Q: What is the target, and how does the starting design sit on it?

A: The target is the cell division protein SepF from Frankiaceae: MSDDASPDEEALVFEVADYGDAHHAITAYRENGVVIVDYRAADEATQRRVADICTGASLARGFSPFRLATGVYFLTTGRFPTRTERQKFRD

The starting binder is a nanobody: QVKLEESGGGLVQAGRSLRLSCAASEHTDSLANMGWFRQAPGKERESVAVINGLFGRTSYADSVKGRFTISRDNAKKTLYLQMNSLKPEDTAVYYCAAISSIFDTEMSWGQGTQVTVSS

This is the structural model for those sequences.
């Protein structure tokens, strides 16, 4: 098939509704590679905190996160998100 | 959003080299991701090379590793792609992509520059 998917190019999605759940996404990012963090279900204060920890984790690895939508971050190990990944969260 | 302008494309023979440049309209955050993509006729746009500013970390598509080198000159606000040992399968429109800061994570794209590699 002609798609460009590989194990490293299909990001796992973590839904984070409260701050205590964020560490699962960060651990996966550290251990397994690219992840998507969907924190749209969290309240506003929690959303700000999750966005900050995700940005910090990405910067610590030498990268910037990509915003796929309001409340959805792509944490990279060096690649841009694919077209499919970017479109998955478009309204 | 930053405006991006690619240059340096053209027609070259296989085995030769070409250097692409991408001028940014304004200084990007040194931590911002920048990269090159390409799109061959009838194919989806694919990532070629990415550079991150914090430590200059780079990442390449397997098809170009060892032949292509991404770099940037922050003082000149310019991203480069050195393409060595070109092959006909490298023929594509090459696009520069960037975010302007870590707080504006939407990607900006250039208009593209054509690279054609003849055998």
């Amino acid at each position: 098939m002609s798609d460009d998917a590989s194990p490293d190019e299909e990001a796992l999605v973590f839904e984070v509704a409260d701050y205590g759940d964020a560490h699962h996404a960060i651990t996966a990012y550290r251990e397994n590679g690219v992840v998507i963090v969907d924190y749209r279900a969290a309240d506003e204060a929690t959303q700000r905190r999750v966005a900050d920890i995700c940005t910090g984790a990405s910067l610590a690895r030498g990268f910037s996160p990509f915003r796929l939508a309001t409340g959805v971050y792509f944490l990279t190990t060096g690649r841009f998100p694919t077209r499919t990944e970017r479109q998955k969260f478009r309204d | 959003q930053v405006k991006l302008e690619e240059s340096g494309g053209g027609l070259v023979q296989a085995g030769r080299s070409l250097r692409l440049s991408c001028a940014a309209s304004e200084h990007t955050d040194s931590l911002a991701n920048m990269g090159w993509f390409r799109q061959a006729p009838g194919k989806e746009r694919e990532s070629v090379a990415v550079i991150n500013g914090l430590f200059g970390r780079t990442s390449y598509a397997d098809s170009v590793k060892g032949r292509f080198t991404i770099s940037r000159d922050n003082a000149k606000k310019t991203l480069y792609l050195q393409m060595n040992s070109l092959k006909p399968e490298d023929t594509a429109v090459y696009y520069c992509a960037a975010i302007s800061s870590i707080f504006d994570t939407e990607m900006s794209w250039g208009q593209g520059t054509q690279v054609t590699v003849s055998s």

It has no reliably predicted placement on SepF. Every structure and binding outcome here is computed, not measured. Numbering is sequential along each chain, not by an antibody scheme. Edited residues are the binder's, and those they touch are the target's. Each step is compared with the reference, the best design so far.

Q: What do N33Y, V50I and M107F do to predicted binding?

A: Decline. The edits enlarge or stiffen a side chain in each of the three binding loops, or CDRs. Neither design docks convincingly, so contacts cannot explain the result.

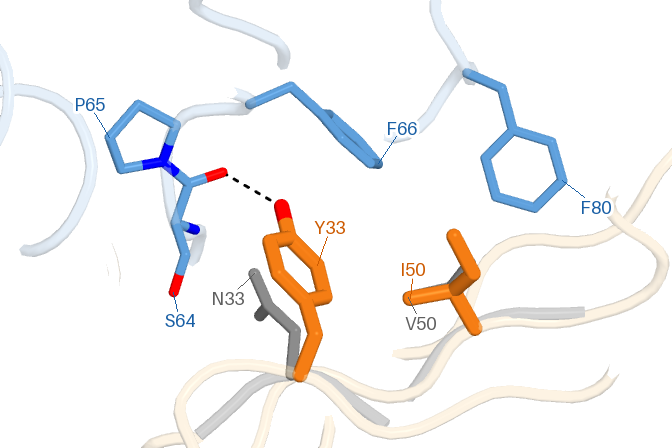
N33Y and V50I superposed near target S64, F66 and F80, with old side chains gray, new ones orange and target residues blue. Only one of the repeated predictions is pictured each time, with dashes for its possible hydrogen bonds; the text follows the consensus of the predictions, so the two can differ.

Q: Would a variant with L31Y, T105Q and E106L outcompete the reference?

A: No, it is predicted to lose. CDR1 gains an aromatic ring and CDR3 loses a negative charge, but the placement stays uncertain and offers no explanation.

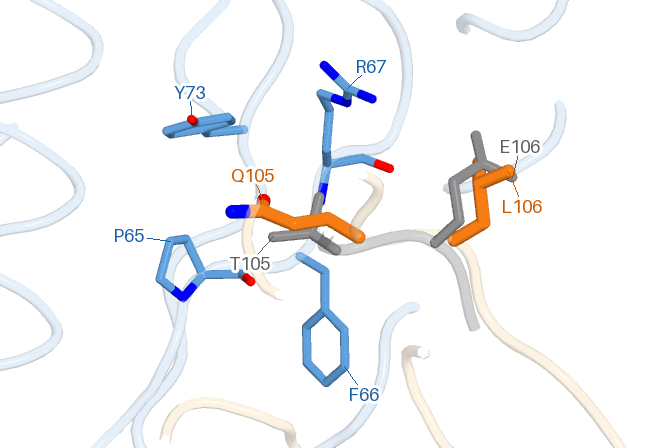
T105Q and E106L near target F66, R67 and Y73.

Q: With N33D, V50A and E106D, does the binder hold on as well?

A: No, its modelled hold is weaker. An added acid in CDR1 and shorter side chains in CDR2 and CDR3 still give no dependable interface to interpret.

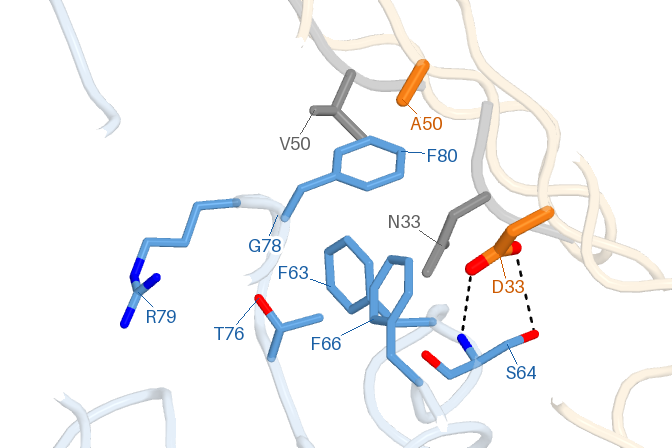
N33D and V50A near target S64, F66 and F80.

Q: Are M34V and L54F enhancing, neutral or detrimental for affinity?

A: Strongly enhancing, in the prediction, and this becomes the reference. A defined pose appears, with F54 in CDR2 resting against target loop residue S64 and V34 in CDR1 grazing F80. The broad ring may help seat CDR2, though neither edit is tested alone.

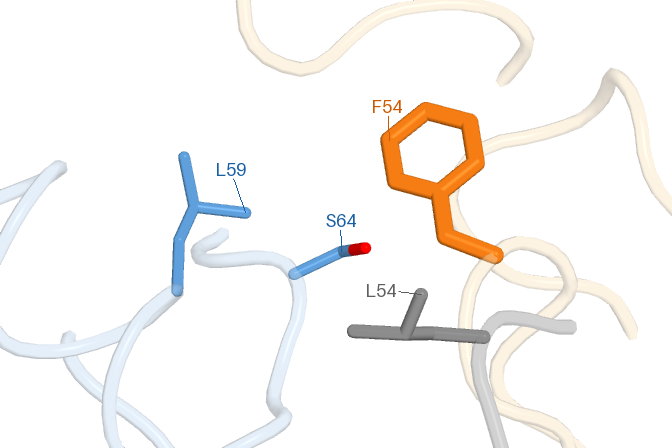
L54F superposed near target L59 and S64.

Q: Would adopting A32P, F103Y and T105Q improve our binder?

A: No, a large predicted setback, with no clear pose left. A32 in CDR1 and F103 in CDR3 make backbone hydrogen bonds to S64 and R67, while T105 lies along the target's R67–A69 strand. Proline could disturb the first bond, and glutamine may fit the strand poorly.

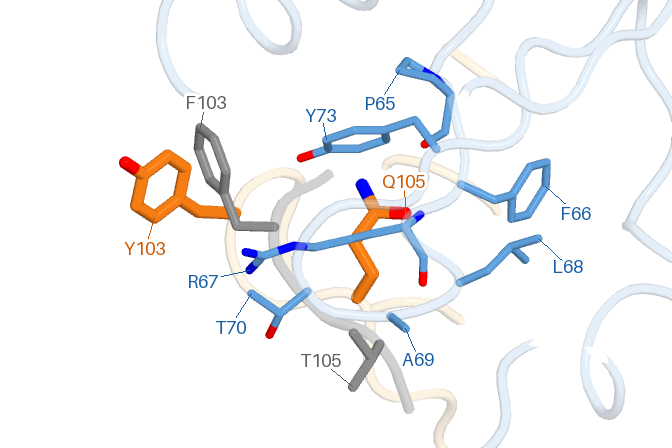
T105Q and F103Y superposed near target R67, L68 and A69.

Q: F55Y with T105L: good idea or bad for binding?

A: Bad; predicted binding drops sharply and the placement becomes uncertain. In the reference, F55 in CDR2 covers L59, G62 and F63, where a target helix runs into a loop. An added hydroxyl may not suit that patch, or leucine may lack the shape T105 presents to the strand.

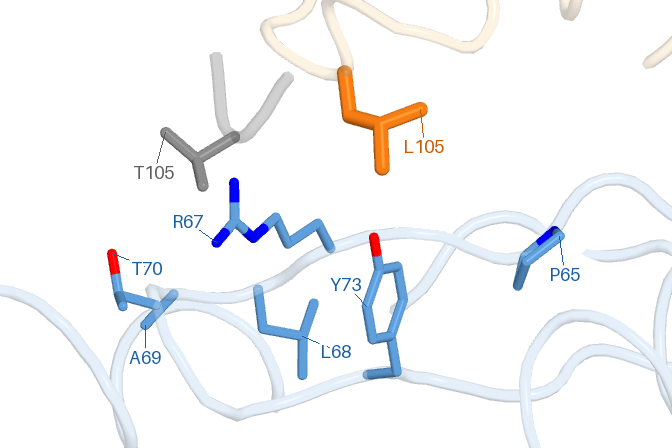
T105L superposed near target R67, L68 and A69.

Q: How would you sum up the predicted effect of V34I, F55L and F103L?

A: A steep decline. L55 only brushes G62, giving up the ring's contacts with L59 and F63, and the binder's N33 loses its hydrogen bond to S64. I34 still grazes F80 and L103 keeps the backbone bond to R67, so the missing ring at 55 is the likeliest cause.

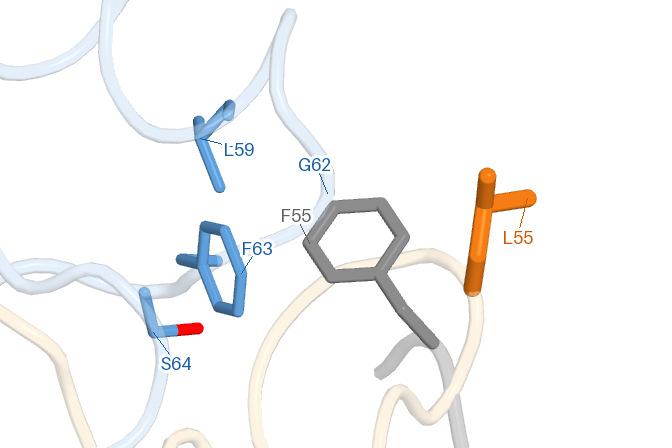
F55L near target L59, G62 and F63.

Q: Would V34L, F54L and M107L beat the reference?

A: No, they are expected to lose badly. L34 still skims F80, but L54 has no lasting contact, and L107 in CDR3 keeps F80 while losing helix residue R86. The pose shifts, and the backbone bond to S64 passes from the binder's A32 to its L31. New contacts elsewhere apparently do not compensate.

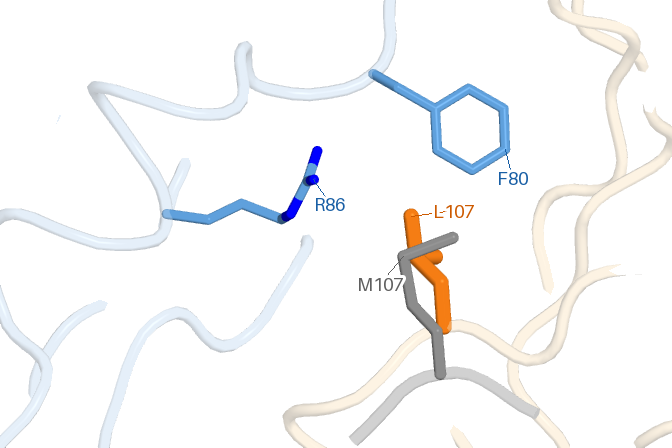
M107L near target F80 and R86.

Q: Does the hold survive G35D and N52Q?

A: No, it is predicted to be far weaker, with no settled pose. G35 in CDR1 lies just beside F80, perhaps leaving no room for a charged side chain. N52 in CDR2 hydrogen-bonds to S64, and the longer glutamine could overshoot.

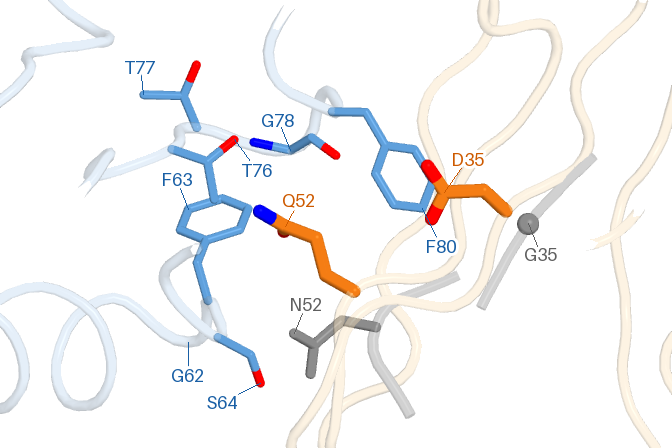
N52Q and G35D superposed near target S64 and F80.

Q: How would you classify N33L with I99L?

A: Highly detrimental in the model, which no longer places the binder reliably. N33 bonds to the backbone of S64 while touching F66 and F80, and leucine's side chain cannot make that bond. Reshaping I99 in CDR3 may also upset its fit against F66.

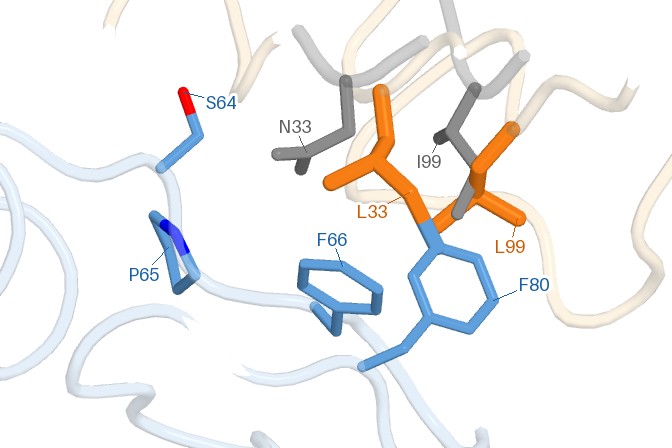
N33L and I99L near target S64, F66 and F80.

Q: Would switching to F55S and F103H be an improvement?

A: No, a predicted setback. S55 touches G62 and bonds to its backbone but leaves L59 and F63. H103 loses the backbone bond to R67, only skimming it and Y73. The new polar contact seems not to repay these losses.

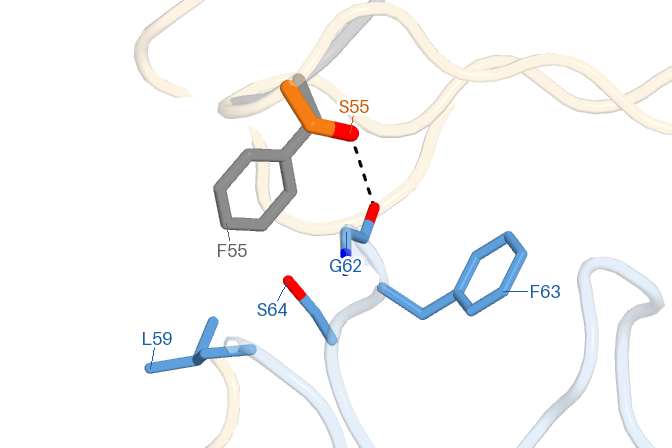
F55S near target L59, G62 and F63.

Q: Are R57W, F103Y and D104Y a good idea?

A: No, expected binding falls steeply and the pose is unresolved. R57 in CDR2 bonds to the backbone of R61 and lies on G62 and F63, plausibly needing arginine's reach. The tyrosines also add bulk beside target R67, where F103 bonds and D104 makes only faint contact.

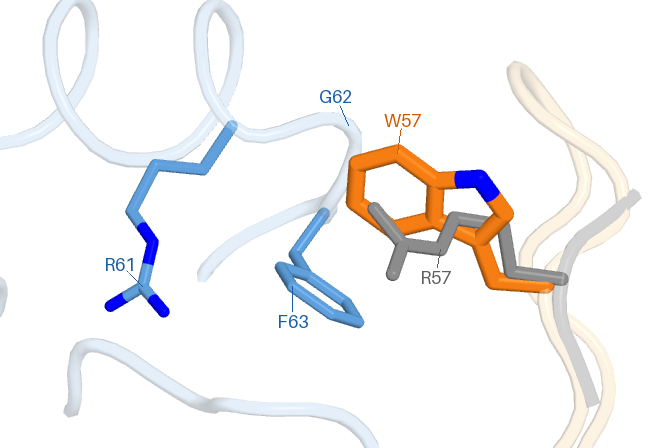
R57W superposed near target R61, G62 and F63.

Q: Briefly, what follows from V34M, F54I and I102P?

A: A large predicted decline, without a trustworthy pose. I102 in CDR3 rests on S64 and P65 and makes a backbone bond to Y73, which proline, lacking an amide hydrogen, could disrupt. The other edits restore methionine near F80 and remove the ring beside S64, so the blame may be shared.

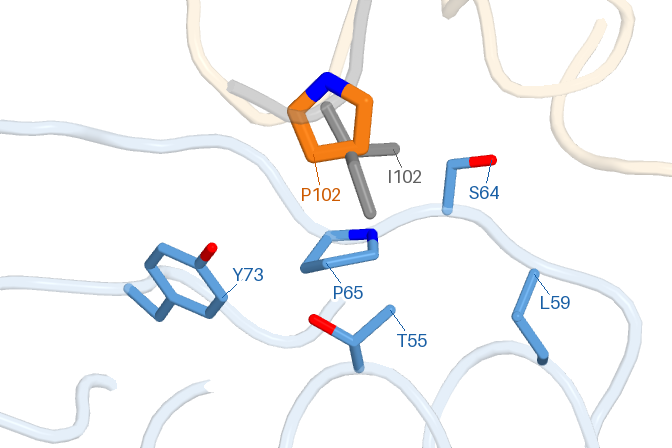
I102P near target S64, P65 and Y73.

Q: Would V50T with T105I outcompete the reference?

A: Yes, it is predicted to, and it becomes the reference. Threonine keeps valine's shape and contact with F80 while adding a hydrogen bond to the backbone of G78. I105 still lies along R67, L68 and A69, branching close to the backbone like threonine but more hydrophobic. Either edit could supply the gain.

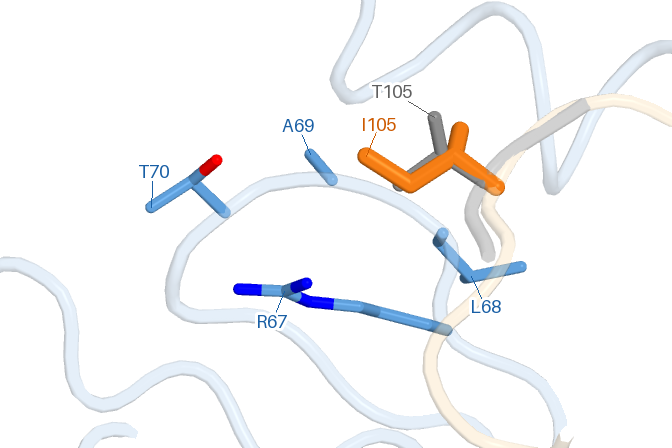
T105I near target R67, L68 and A69.

Q: Does the binder grip as well with V34L, D104S and M107L?

A: No, far less well in the prediction. L34 and S104 remain marginal to F80 and R67, L107 keeps both F80 and R86, and the binder's I105 slips off L68. These small differences do not explain so large a drop.

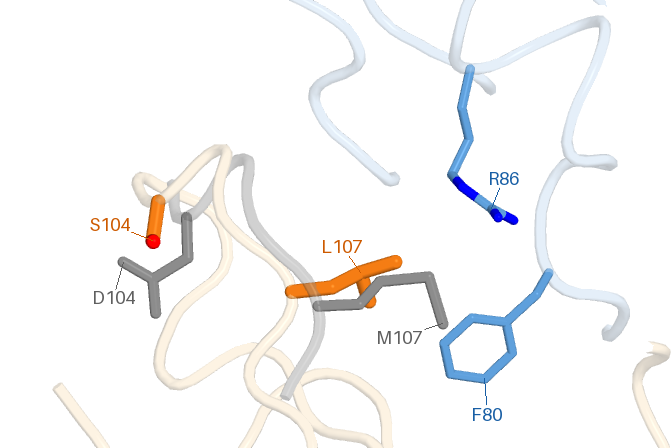
M107L and D104S, with target F80 and R86.

Q: Where do V34M, F54L and F55L fall: enhancing, neutral or detrimental?

A: Severely detrimental to computed affinity. Positions 34 and 54 touch only lightly before and after, while L55 keeps G62 but loses L59 and F63. The binder's A32 yields its S64 bond to L31, and its I102 lets go of P65 and Y73. The two rings may help position neighboring loops.

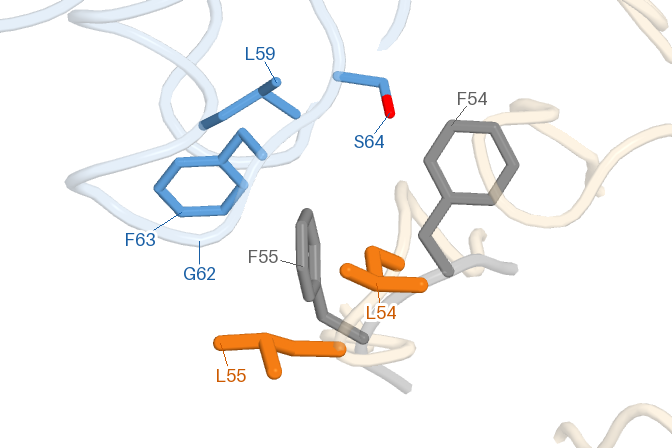
F55L and F54L near target L59, F63 and S64.

Q: Would taking N33I and F103E give a better binder?

A: No, a major predicted setback. I33 still touches F66 and F80 but loses the S64 bond, and E103 loses the backbone bond to R67, forming no salt bridge instead. The pose moves, and the binder's A32 and I102 lose their backbone bonds too. Added packing seems a poor substitute.

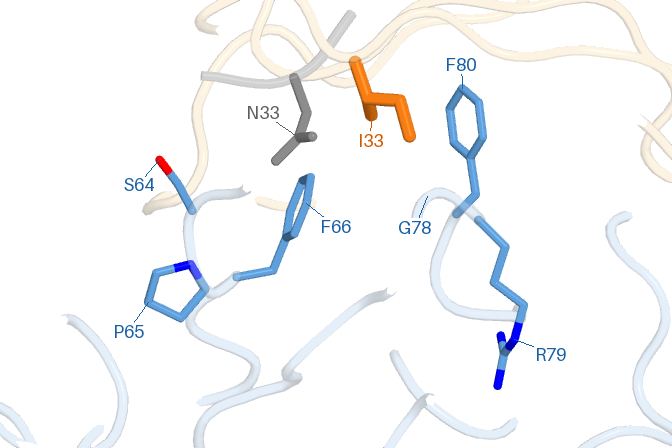
N33I near target S64, F66 and F80.

Q: V34L, S100R and D104S: good or bad for binding?

A: Good; predicted affinity rises, and all three are kept. L34 and S104 still only graze F80 and R67, and position 100 in CDR3 has no persistent contact either way. The binder's S59 gains a bond to the backbone of G78, while its I105 leaves L68. V34L and D104S fared much worse alongside M107L, suggesting that keeping methionine, adding arginine, or both matter, though the contacts do not show how.

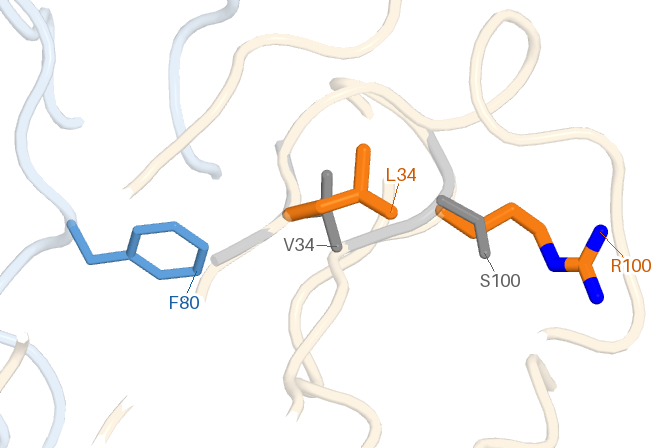
V34L and S100R, with target F80.

Q: Which design is best overall?

A: That last one, with a confidently modelled interface and far better predicted binding than the start. It carries M34L, V50T, L54F, S100R, D104S and T105I: QVKLEESGGGLVQAGRSLRLSCAASEHTDSLANLGWFRQAPGKERESVATINGFFGRTSYADSVKGRFTISRDNAKKTLYLQMNSLKPEDTAVYYCAAIRSIFSIEMSWGQGTQVTVSS

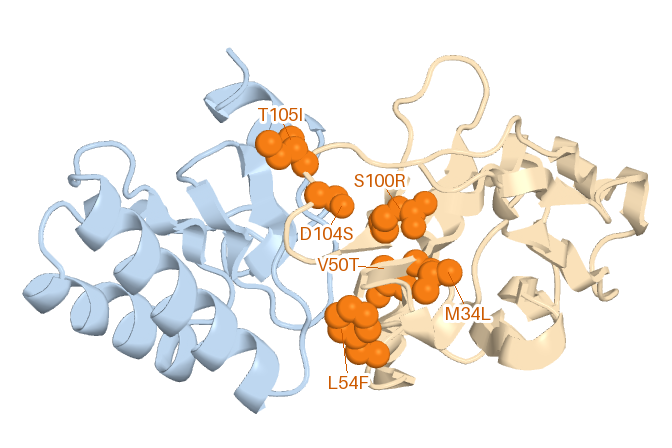
The final complex, with the target pale blue, the binder pale orange and side chains changed from the start as orange spheres.

Q: What does this target want from a binder?

A: The predictions favor phenylalanines at binder positions 54 and 55, against target S64 and the L59, G62 and F63 patch. They favor precise hydrogen bonding: the binder's A32, N33 and N52 to target S64, its R57 to R61, its T50 and S59 to G78, and the backbones of its I102 and F103 to Y73 and R67.

Hydrophobic side chains complete the modelled fit, with binder I99 on target F66, I105 on R67 and A69, F37 on F80, and M107 on F80 and R86. The binder's E106 also pairs with target R90.

The predictions disfavor losing either CDR2 ring, hydrophobic replacements for N33, leucine at binder position 107, prolines at 32 or 102, and an acid at 35. Because edits always come in groups, each single-position preference remains an inference.